Engineer: The target is ThiS, a sulfur carrier protein from Legionella sp. km772, and the site is a patch of strands and loops.

Target sequence: MEGEFSVVITINGETKPLENKYLSDALVAWGYSMNLPMAIAVNYAVVPHSAYATWELKPNDIIEILMPMQGG

Starting 90-residue minibinder: SNEEVFEIVKQNFKYKVKEVLKELGVDEKDINKIANRVLDKMLKIVEKELKKGVYDDDEAFKKAVILFIQYLRNPELLRELIKEVLKELQ

Folding the sequences together gives this model.
Amino acid sequence: MEGEFSVVITINGETKPLENKYLSDALVAWGYSMNLPMAIAVNYAVVPHSAYATWELKPNDIIEILMPMQGG
Amino acid sequence: SNEEVFEIVKQNFKYKVKEVLKELGVDEKDINKIANRVLDKMLKIVEKELKKGVYDDDEAFKKAVILFIQYLRNPELLRELIKEVLKELQ
Repeated sequence: MEGEFSVVITINGETKPLENKYLSDALVAWGYSMNLPMAIAVNYAVVPHSAYATWELKPNDIIEILMPMQGG
Repeated sequence: SNEEVFEIVKQNFKYKVKEVLKELGVDEKDINKIANRVLDKMLKIVEKELKKGVYDDDEAFKKAVILFIQYLRNPELLRELIKEVLKELQ
């Protein structure tokens, strides 16, 4: 049984395929603007904006993304 | 900065609370006030949890953020908190 095909991550509770190596590339692919402040945590560790471009995503990462609300 | 992140977290929390209040039929004129009251109660919950351990400032910040996210992501937890506040206002 080769169970290696499901390389996934969890984003805000939703499982998605892991298709990007770096957090910043994944954020763009998911439609987030890199120029807006965001609150991002990976595996219960807050990720500063300065680290997005070099943060490597790993299988089964749990990612929480919060954006500024309207009017921000 | 941790302050900017925490403000984003609190704003997201209040937004979600307001959505639930609207679903519950709360009058639009009362939603803002009640949402602020719910946020205050959530902040007290965070404070209580932080007193259960010994955390440096960064750890306390991270724990606070994660607690807020838990409520944002669990509709049952959030609705229970909101209902407690509504009950107090009766």

Analyst: All structures here are computed, and each effect on binding is a judgment from a modelled interface, not a measurement. Binder helix 1 lies against target P37 to A39 and L66 to M69, while helix 3 meets target Y44, V46, E64 and L66. Every change is to the working design, meaning the best binder so far.

Engineer: Take N12->F in helix 1, with F61->I, I69->R and R73->L in helix 3. Binder N12 hydrogen-bonds to the backbone of target M67, F61 touches target V46, and I69 and R73 meet target E64. Rate the predicted effect: helps, hurts, or neutral?

Analyst: Hurts. The mutant has no reliable placement on the target. Phenylalanine cannot make asparagine's hydrogen bond, nor leucine arginine's salt bridge, so two polar anchors are probably lost.

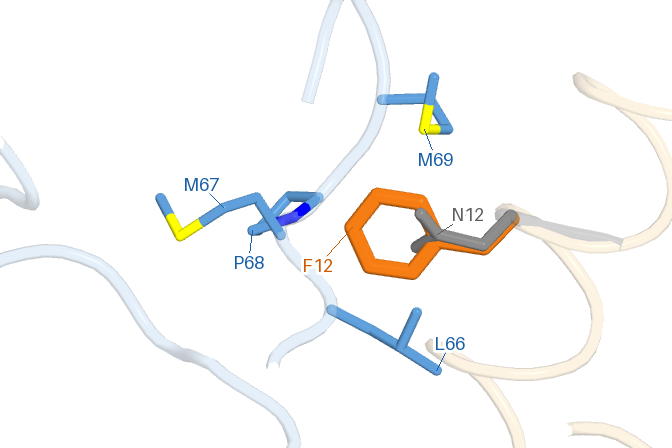
N12->F overlaid on the earlier pose near target L66 to M69, with the old side chain gray, the new one orange and target residues blue. In every panel, a dashed line is a polar contact in that particular model; the description keeps to bonds found in a majority of the models.

Engineer: Consider Q11->D, Y15->W, F61->L and L72->Q. Q11 grazes target M69 and Y15 rests on it, while F61 and L72 touch target V46 and L66. Does the set favour predicted binding or disfavour it?

Analyst: Neither, it seems, so it isn't kept. D11 reaches target P68 and W15 adds target Q70, but L61 loses its contact, Q72 only brushes target L66, and helix 1 sheds some packing. Gains and losses may cancel.

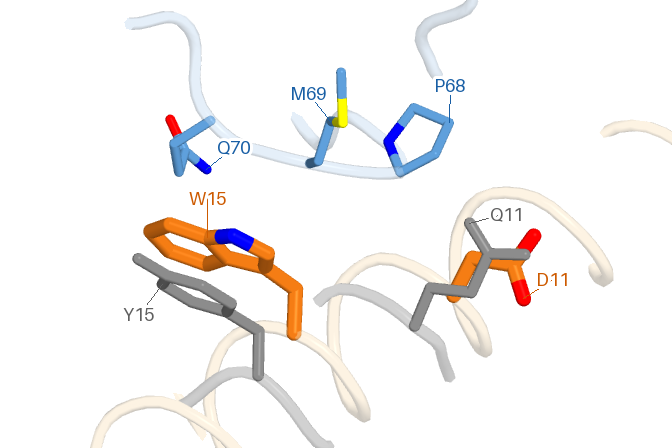
Y15->W and Q11->D beside target P68, M69 and Q70.

Engineer: In helix 3, V65 touches target V46, I66 target Y44, and I69 and R73 target E64. Tell me if V65->M, I66->L, I69->V and R73->F compromise binding.

Analyst: Yes, predicted binding is compromised, and the pose is uncertain. Phenylalanine offers target E64 no countercharge, a plausible cost, though the other changes may contribute.

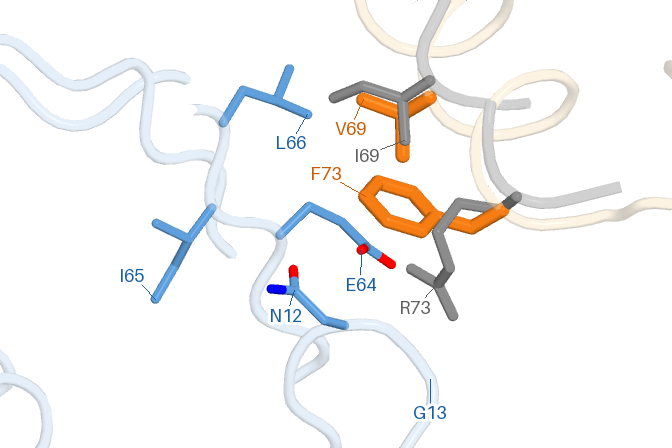
R73->F and I69->V near target N12, E64 and L66.

Engineer: Binder Q11, N12 and Y15 gather around target M69, and I66 meets target Y44. Is modelled binding worse or better with Q11->V, N12->L, Y15->W and I66->L?

Analyst: Worse, with no dependable contacts to read. Leucine is about asparagine's size but nonpolar, so losing the bond to target M67 is one suspect.

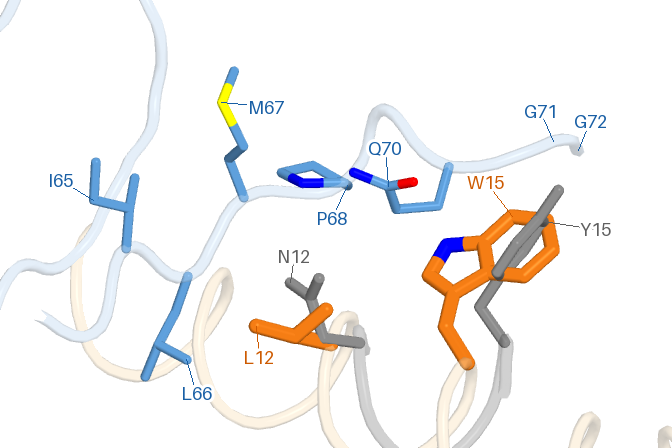
N12->L and Y15->W with target L66, M67, P68 and Q70.

Engineer: I8 nestles among target P37 to A39 and L66 to P68. Binder N12 and Y15 touch target M69, and I69 target E64. Frankly, are I8->Y, N12->P, Y15->F and I69->E bad news?

Analyst: Yes, predicted binding suffers, and no clear pose emerges. Tyrosine may crowd its niche, proline may distort helix 1, and glutamate may repel target E64.

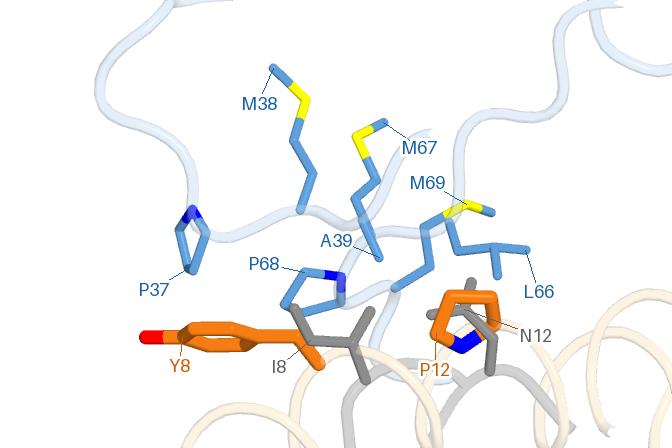
I8->Y and N12->P among target P37 to A39 and L66 to M69.

Engineer: F61 and K62 lie against target V46, I69 against target E64, and L72 against target L66. Rate F61->W, K62->R, I69->N and L72->K: helps, hurts, or neutral?

Analyst: Hurts, by prediction, leaving the docking unresolved. Polar side chains at 69 and 72 probably spoil the greasy face that helix 3 presents to the target strand.

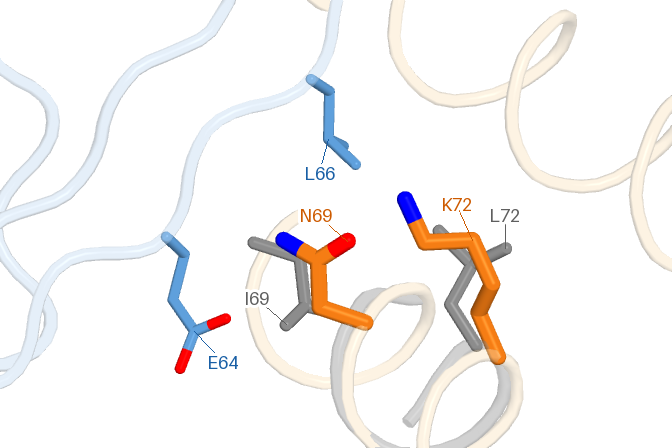
I69->N and L72->K superimposed on the earlier pose beside target E64 and L66.

Engineer: Q11 skims target M69, K62 and I66 touch target V46 and Y44, and R73 pairs with target E64. Do Q11->G, K62->V, I66->F and R73->K favour binding or disfavour it?

Analyst: They are predicted to disfavour it, with no trustworthy pose. Lysine keeps the charge but lacks arginine's broad hydrogen-bonding head, and glycine can loosen a helix. Either might matter.

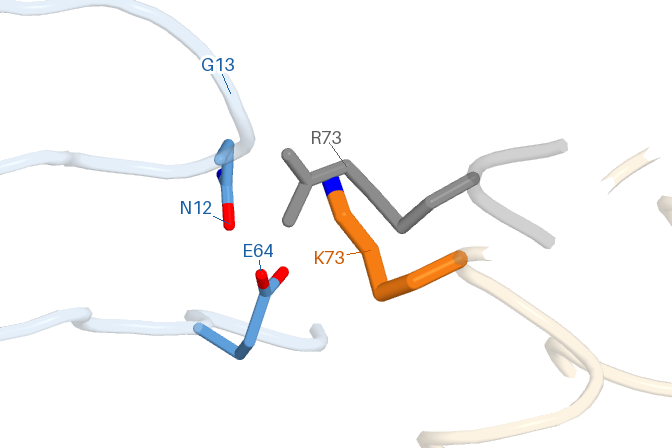
R73->K near target N12, G13 and E64.

Engineer: V5 and I8 share target A39, I66 meets target Y44, and R73 target E64. Tell me if V5->Y, I8->W, I66->Q and R73->H compromise binding.

Analyst: Yes, computed binding weakens, and the binder's position is unclear. Two large rings may hold helix 1 off the target, while mostly neutral histidine is a poor salt-bridge partner.

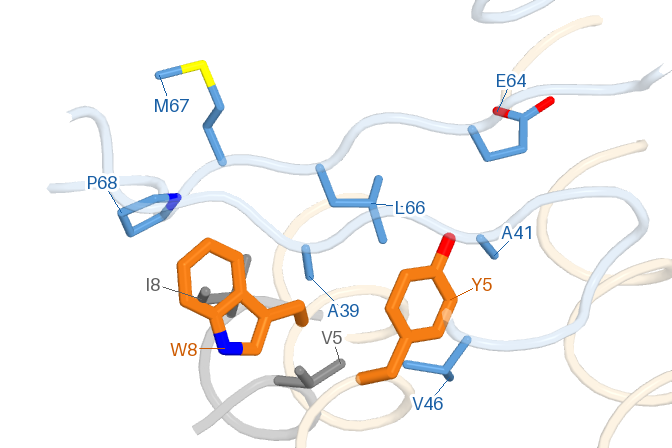
I8->W and V5->Y with target A39, V46 and L66 to P68.

Engineer: I8 sits between target P37 and P68, Y15 on target M69, and F61 and K62 on target V46. Is predicted binding worse or better with I8->L, Y15->F, F61->H and K62->Y?

Analyst: Worse. There are no reliable contacts to explain it. Leucine branches differently from isoleucine and might fit poorly, but the fault could equally lie in helix 3.

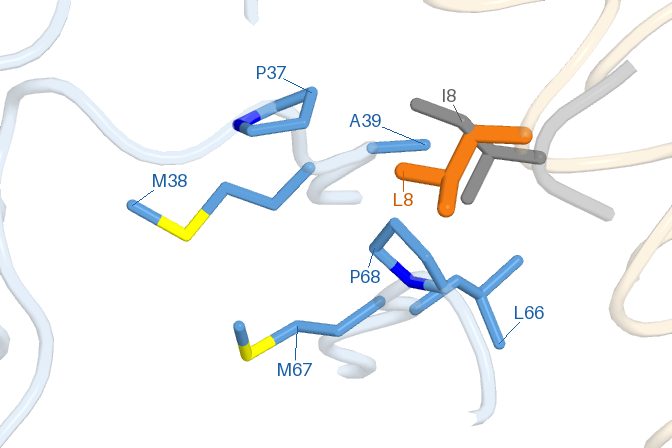
I8->L amid target P37 to A39 and L66 to P68.

Engineer: Binder N12 and L72 flank target L66, V65 touches target V46, and I69 target E64. Plainly, are N12->V, V65->R, I69->K and L72->F bad news?

Analyst: Yes, binding is expected to suffer, and the complex is poorly defined. Valine's side chain cannot bond to target M67, and charges at 65 and 69 probably disrupt nonpolar packing.

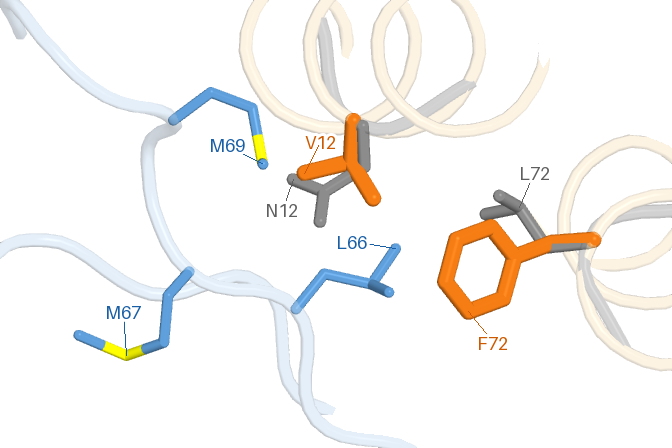
N12->V and L72->F laid over the earlier pose near target L66, M67 and M69.

Engineer: V5 touches target A39, while binder Q11, N12 and Y15 border target M69. Rate V5->T, Q11->H, N12->Q and Y15->I: helps, hurts, or neutral?

Analyst: Hurts, in the prediction, with no settled pose. Glutamine keeps the amide, but its extra length may misplace the hydrogen bond. The starting sequence remains the working design.

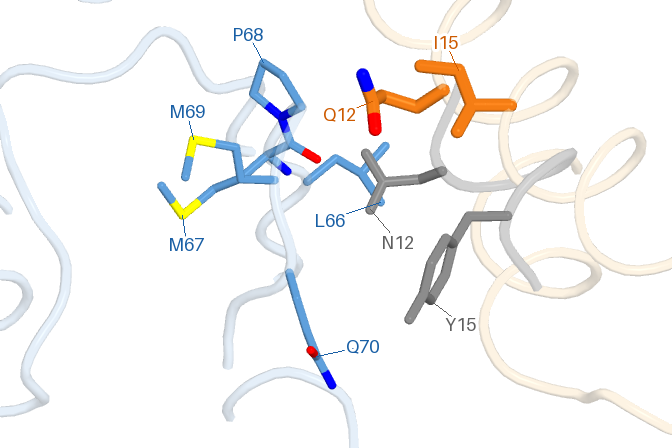
N12->Q and Y15->I alongside target L66 to Q70.

Engineer: Take I8->V, Q11->S, L72->I and Q90->N. I8 fills the niche by target P37, Q11 grazes target M69, L72 touches target L66, and terminal Q90 has no steady partner. Does this favour predicted binding or disfavour it?

Analyst: Favours it, strongly, and all four changes enter the working design. V8 keeps target P37 and L66 to P68 but releases target M38 and A39. S11 and I72 keep their predecessors' contacts, and N90 stays free. Elsewhere, V5 gains target M38, and R73 hydrogen-bonds to target N12. A smaller residue at 8 may let the helices seat better, though no change is tested alone.

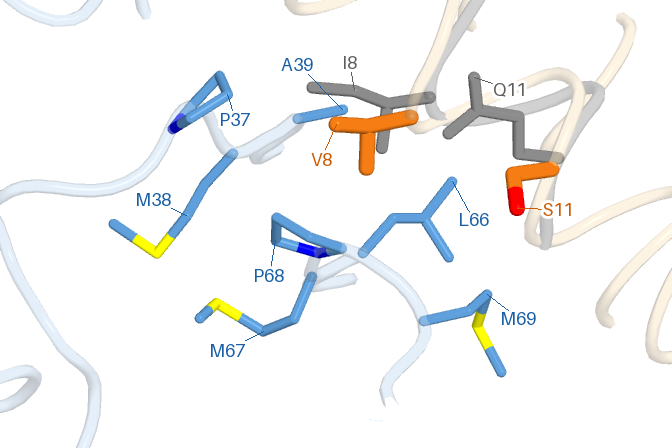
I8->V and Q11->S facing target P37 to A39 and L66 to M69.

Engineer: Binder N12 bonds to target M67, K18 in helix 1 has no lasting contact, and K62 and I69 touch target V46 and E64. Tell me if N12->D, K18->R, K62->R and I69->R compromise binding.

Analyst: Yes, predicted binding is severely compromised, without a credible pose. Aspartate's side chain cannot donate a hydrogen bond as asparagine's does, and arginine may pack badly at 69 despite the nearby acid.

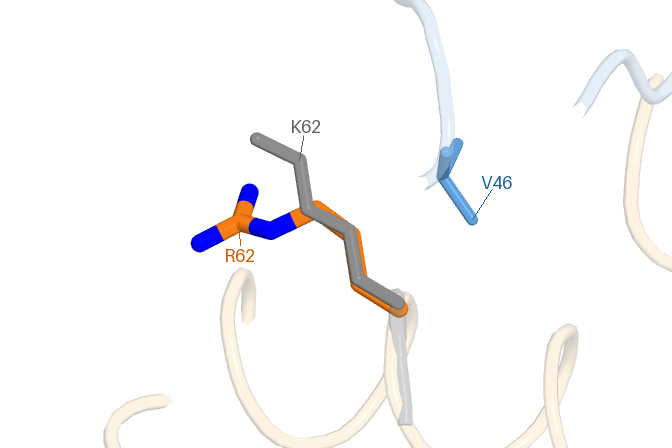
K62->R placed on the earlier pose beside target V46.

Engineer: V8 touches target P37 and L66 to P68. K14 and K16 in helix 1 and P75 in helix 4 make no steady contact. Is modelled binding worse or better with V8->A, K14->R, K16->E and P75->E?

Analyst: Better, and this mutant becomes the working design. A8 gives up target L66 and I66 loses target A45, but R14 reaches target G72, while S11 and K18 hydrogen-bond to the backbones of target M69 and G71. That hold on the target's tail, where glycines leave the backbone exposed, may explain the gain. E16 and E75 stay off the interface, so any role is presumably indirect.

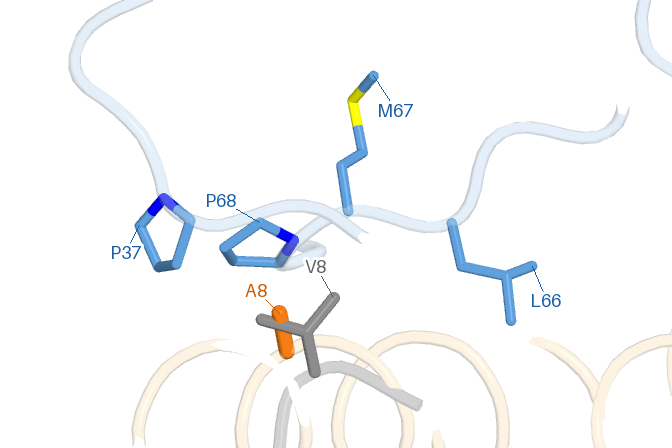
V8->A next to target P37 and L66 to P68.

Engineer: A8 meets target P37, M67 and P68. K62 and I66 share target V46, and I69 spans target E64 and L66. Honestly, are A8->I, K62->V, I66->F and I69->Y bad news?

Analyst: Yes, predicted binding suffers badly, and the placement is doubtful. Isoleucine at 8 allowed a pose in the starting design, so crowding by the new helix 3 rings may be involved.

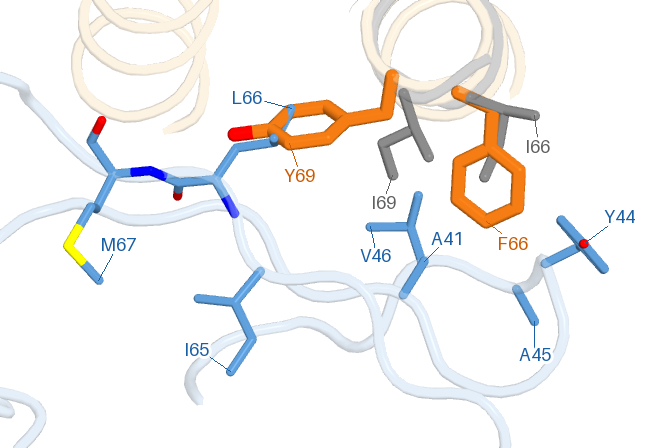
I66->F and I69->Y overlaid on the earlier pose near target Y44, V46 and L66.

Engineer: R14 touches target G72, V65 target V46, and I69 and I72 target L66. Rate R14->L, V65->P, I69->V and I72->F: helps, hurts, or neutral?

Analyst: Hurts predicted binding greatly, with no convincing pose. Proline may kink helix 3, and leucine may not reach the target's tail.

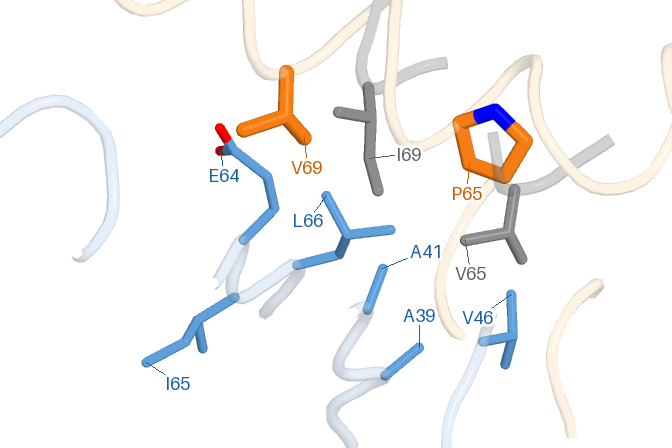
I69->V and V65->P with target V46, E64 and L66.

Engineer: Binder A8 and N12 meet target M67, I72 touches target L66, and R73 bonds to target N12, E64 and I65. Do A8->L, N12->R, I72->N and R73->M favour computed binding or disfavour it?

Analyst: Disfavour it, heavily, and no new contacts can be trusted. Methionine cannot sustain arginine's polar network, and extra bulk at 8 and 12 probably crowds helix 1.

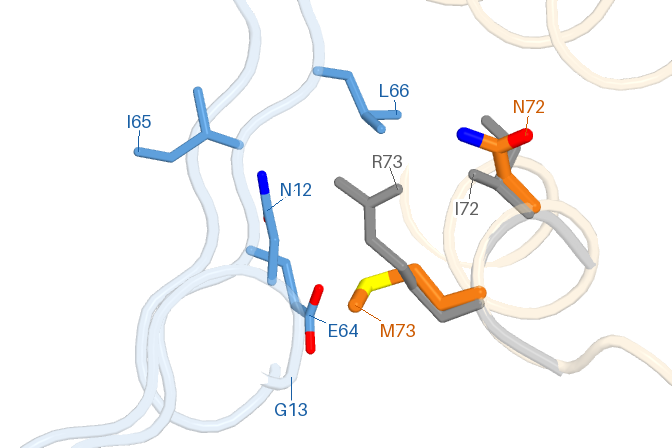
R73->M and I72->N set on the earlier pose near target N12 and E64 to L66.

Engineer: Which design comes out best overall?

Analyst: The one carrying I8->A, Q11->S, K14->R, K16->E, L72->I, P75->E and Q90->N. Its interface is confidently modelled, and its predicted binding is far better than the starting design's.

Final sequence: SNEEVFEAVKSNFRYEVKEVLKELGVDEKDINKIANRVLDKMLKIVEKELKKGVYDDDEAFKKAVILFIQYIRNEELLRELIKEVLKELN

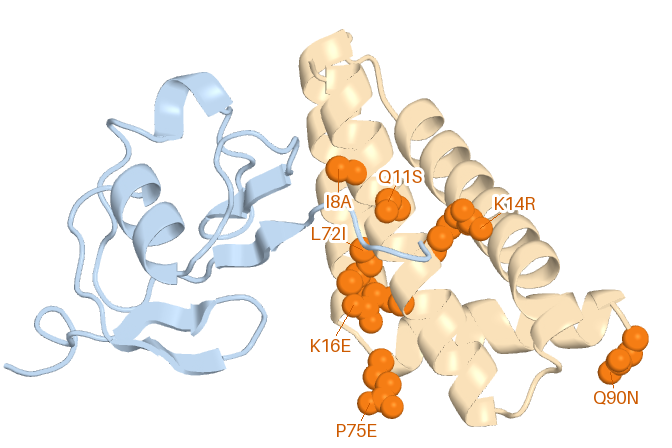
The final complex, with the target pale blue, the binder pale orange and side chains that differ from the start as orange spheres.

Engineer: What does this target want from a binder?

Analyst: On helix 1, the predictions favour a small nonpolar residue at 8 against target P37 and P68, and asparagine at 12 for the backbone of target M67. Serine at 11 and long basic side chains at 14 and 18 engage the target's tail. Aliphatic residues at 5, 9, 65, 66, 69 and 72 cover target A39, Y44, V46 and L66. Arginine at 73 ties together target E64, target N12 and the backbone of target I65.

Because the changes come in groups, each preference is an inference. Still, the predictions argue against bulk at 8, charge at 69, proline within the contacting helices, and replacing binder N12 or R73, even with a close chemical relative.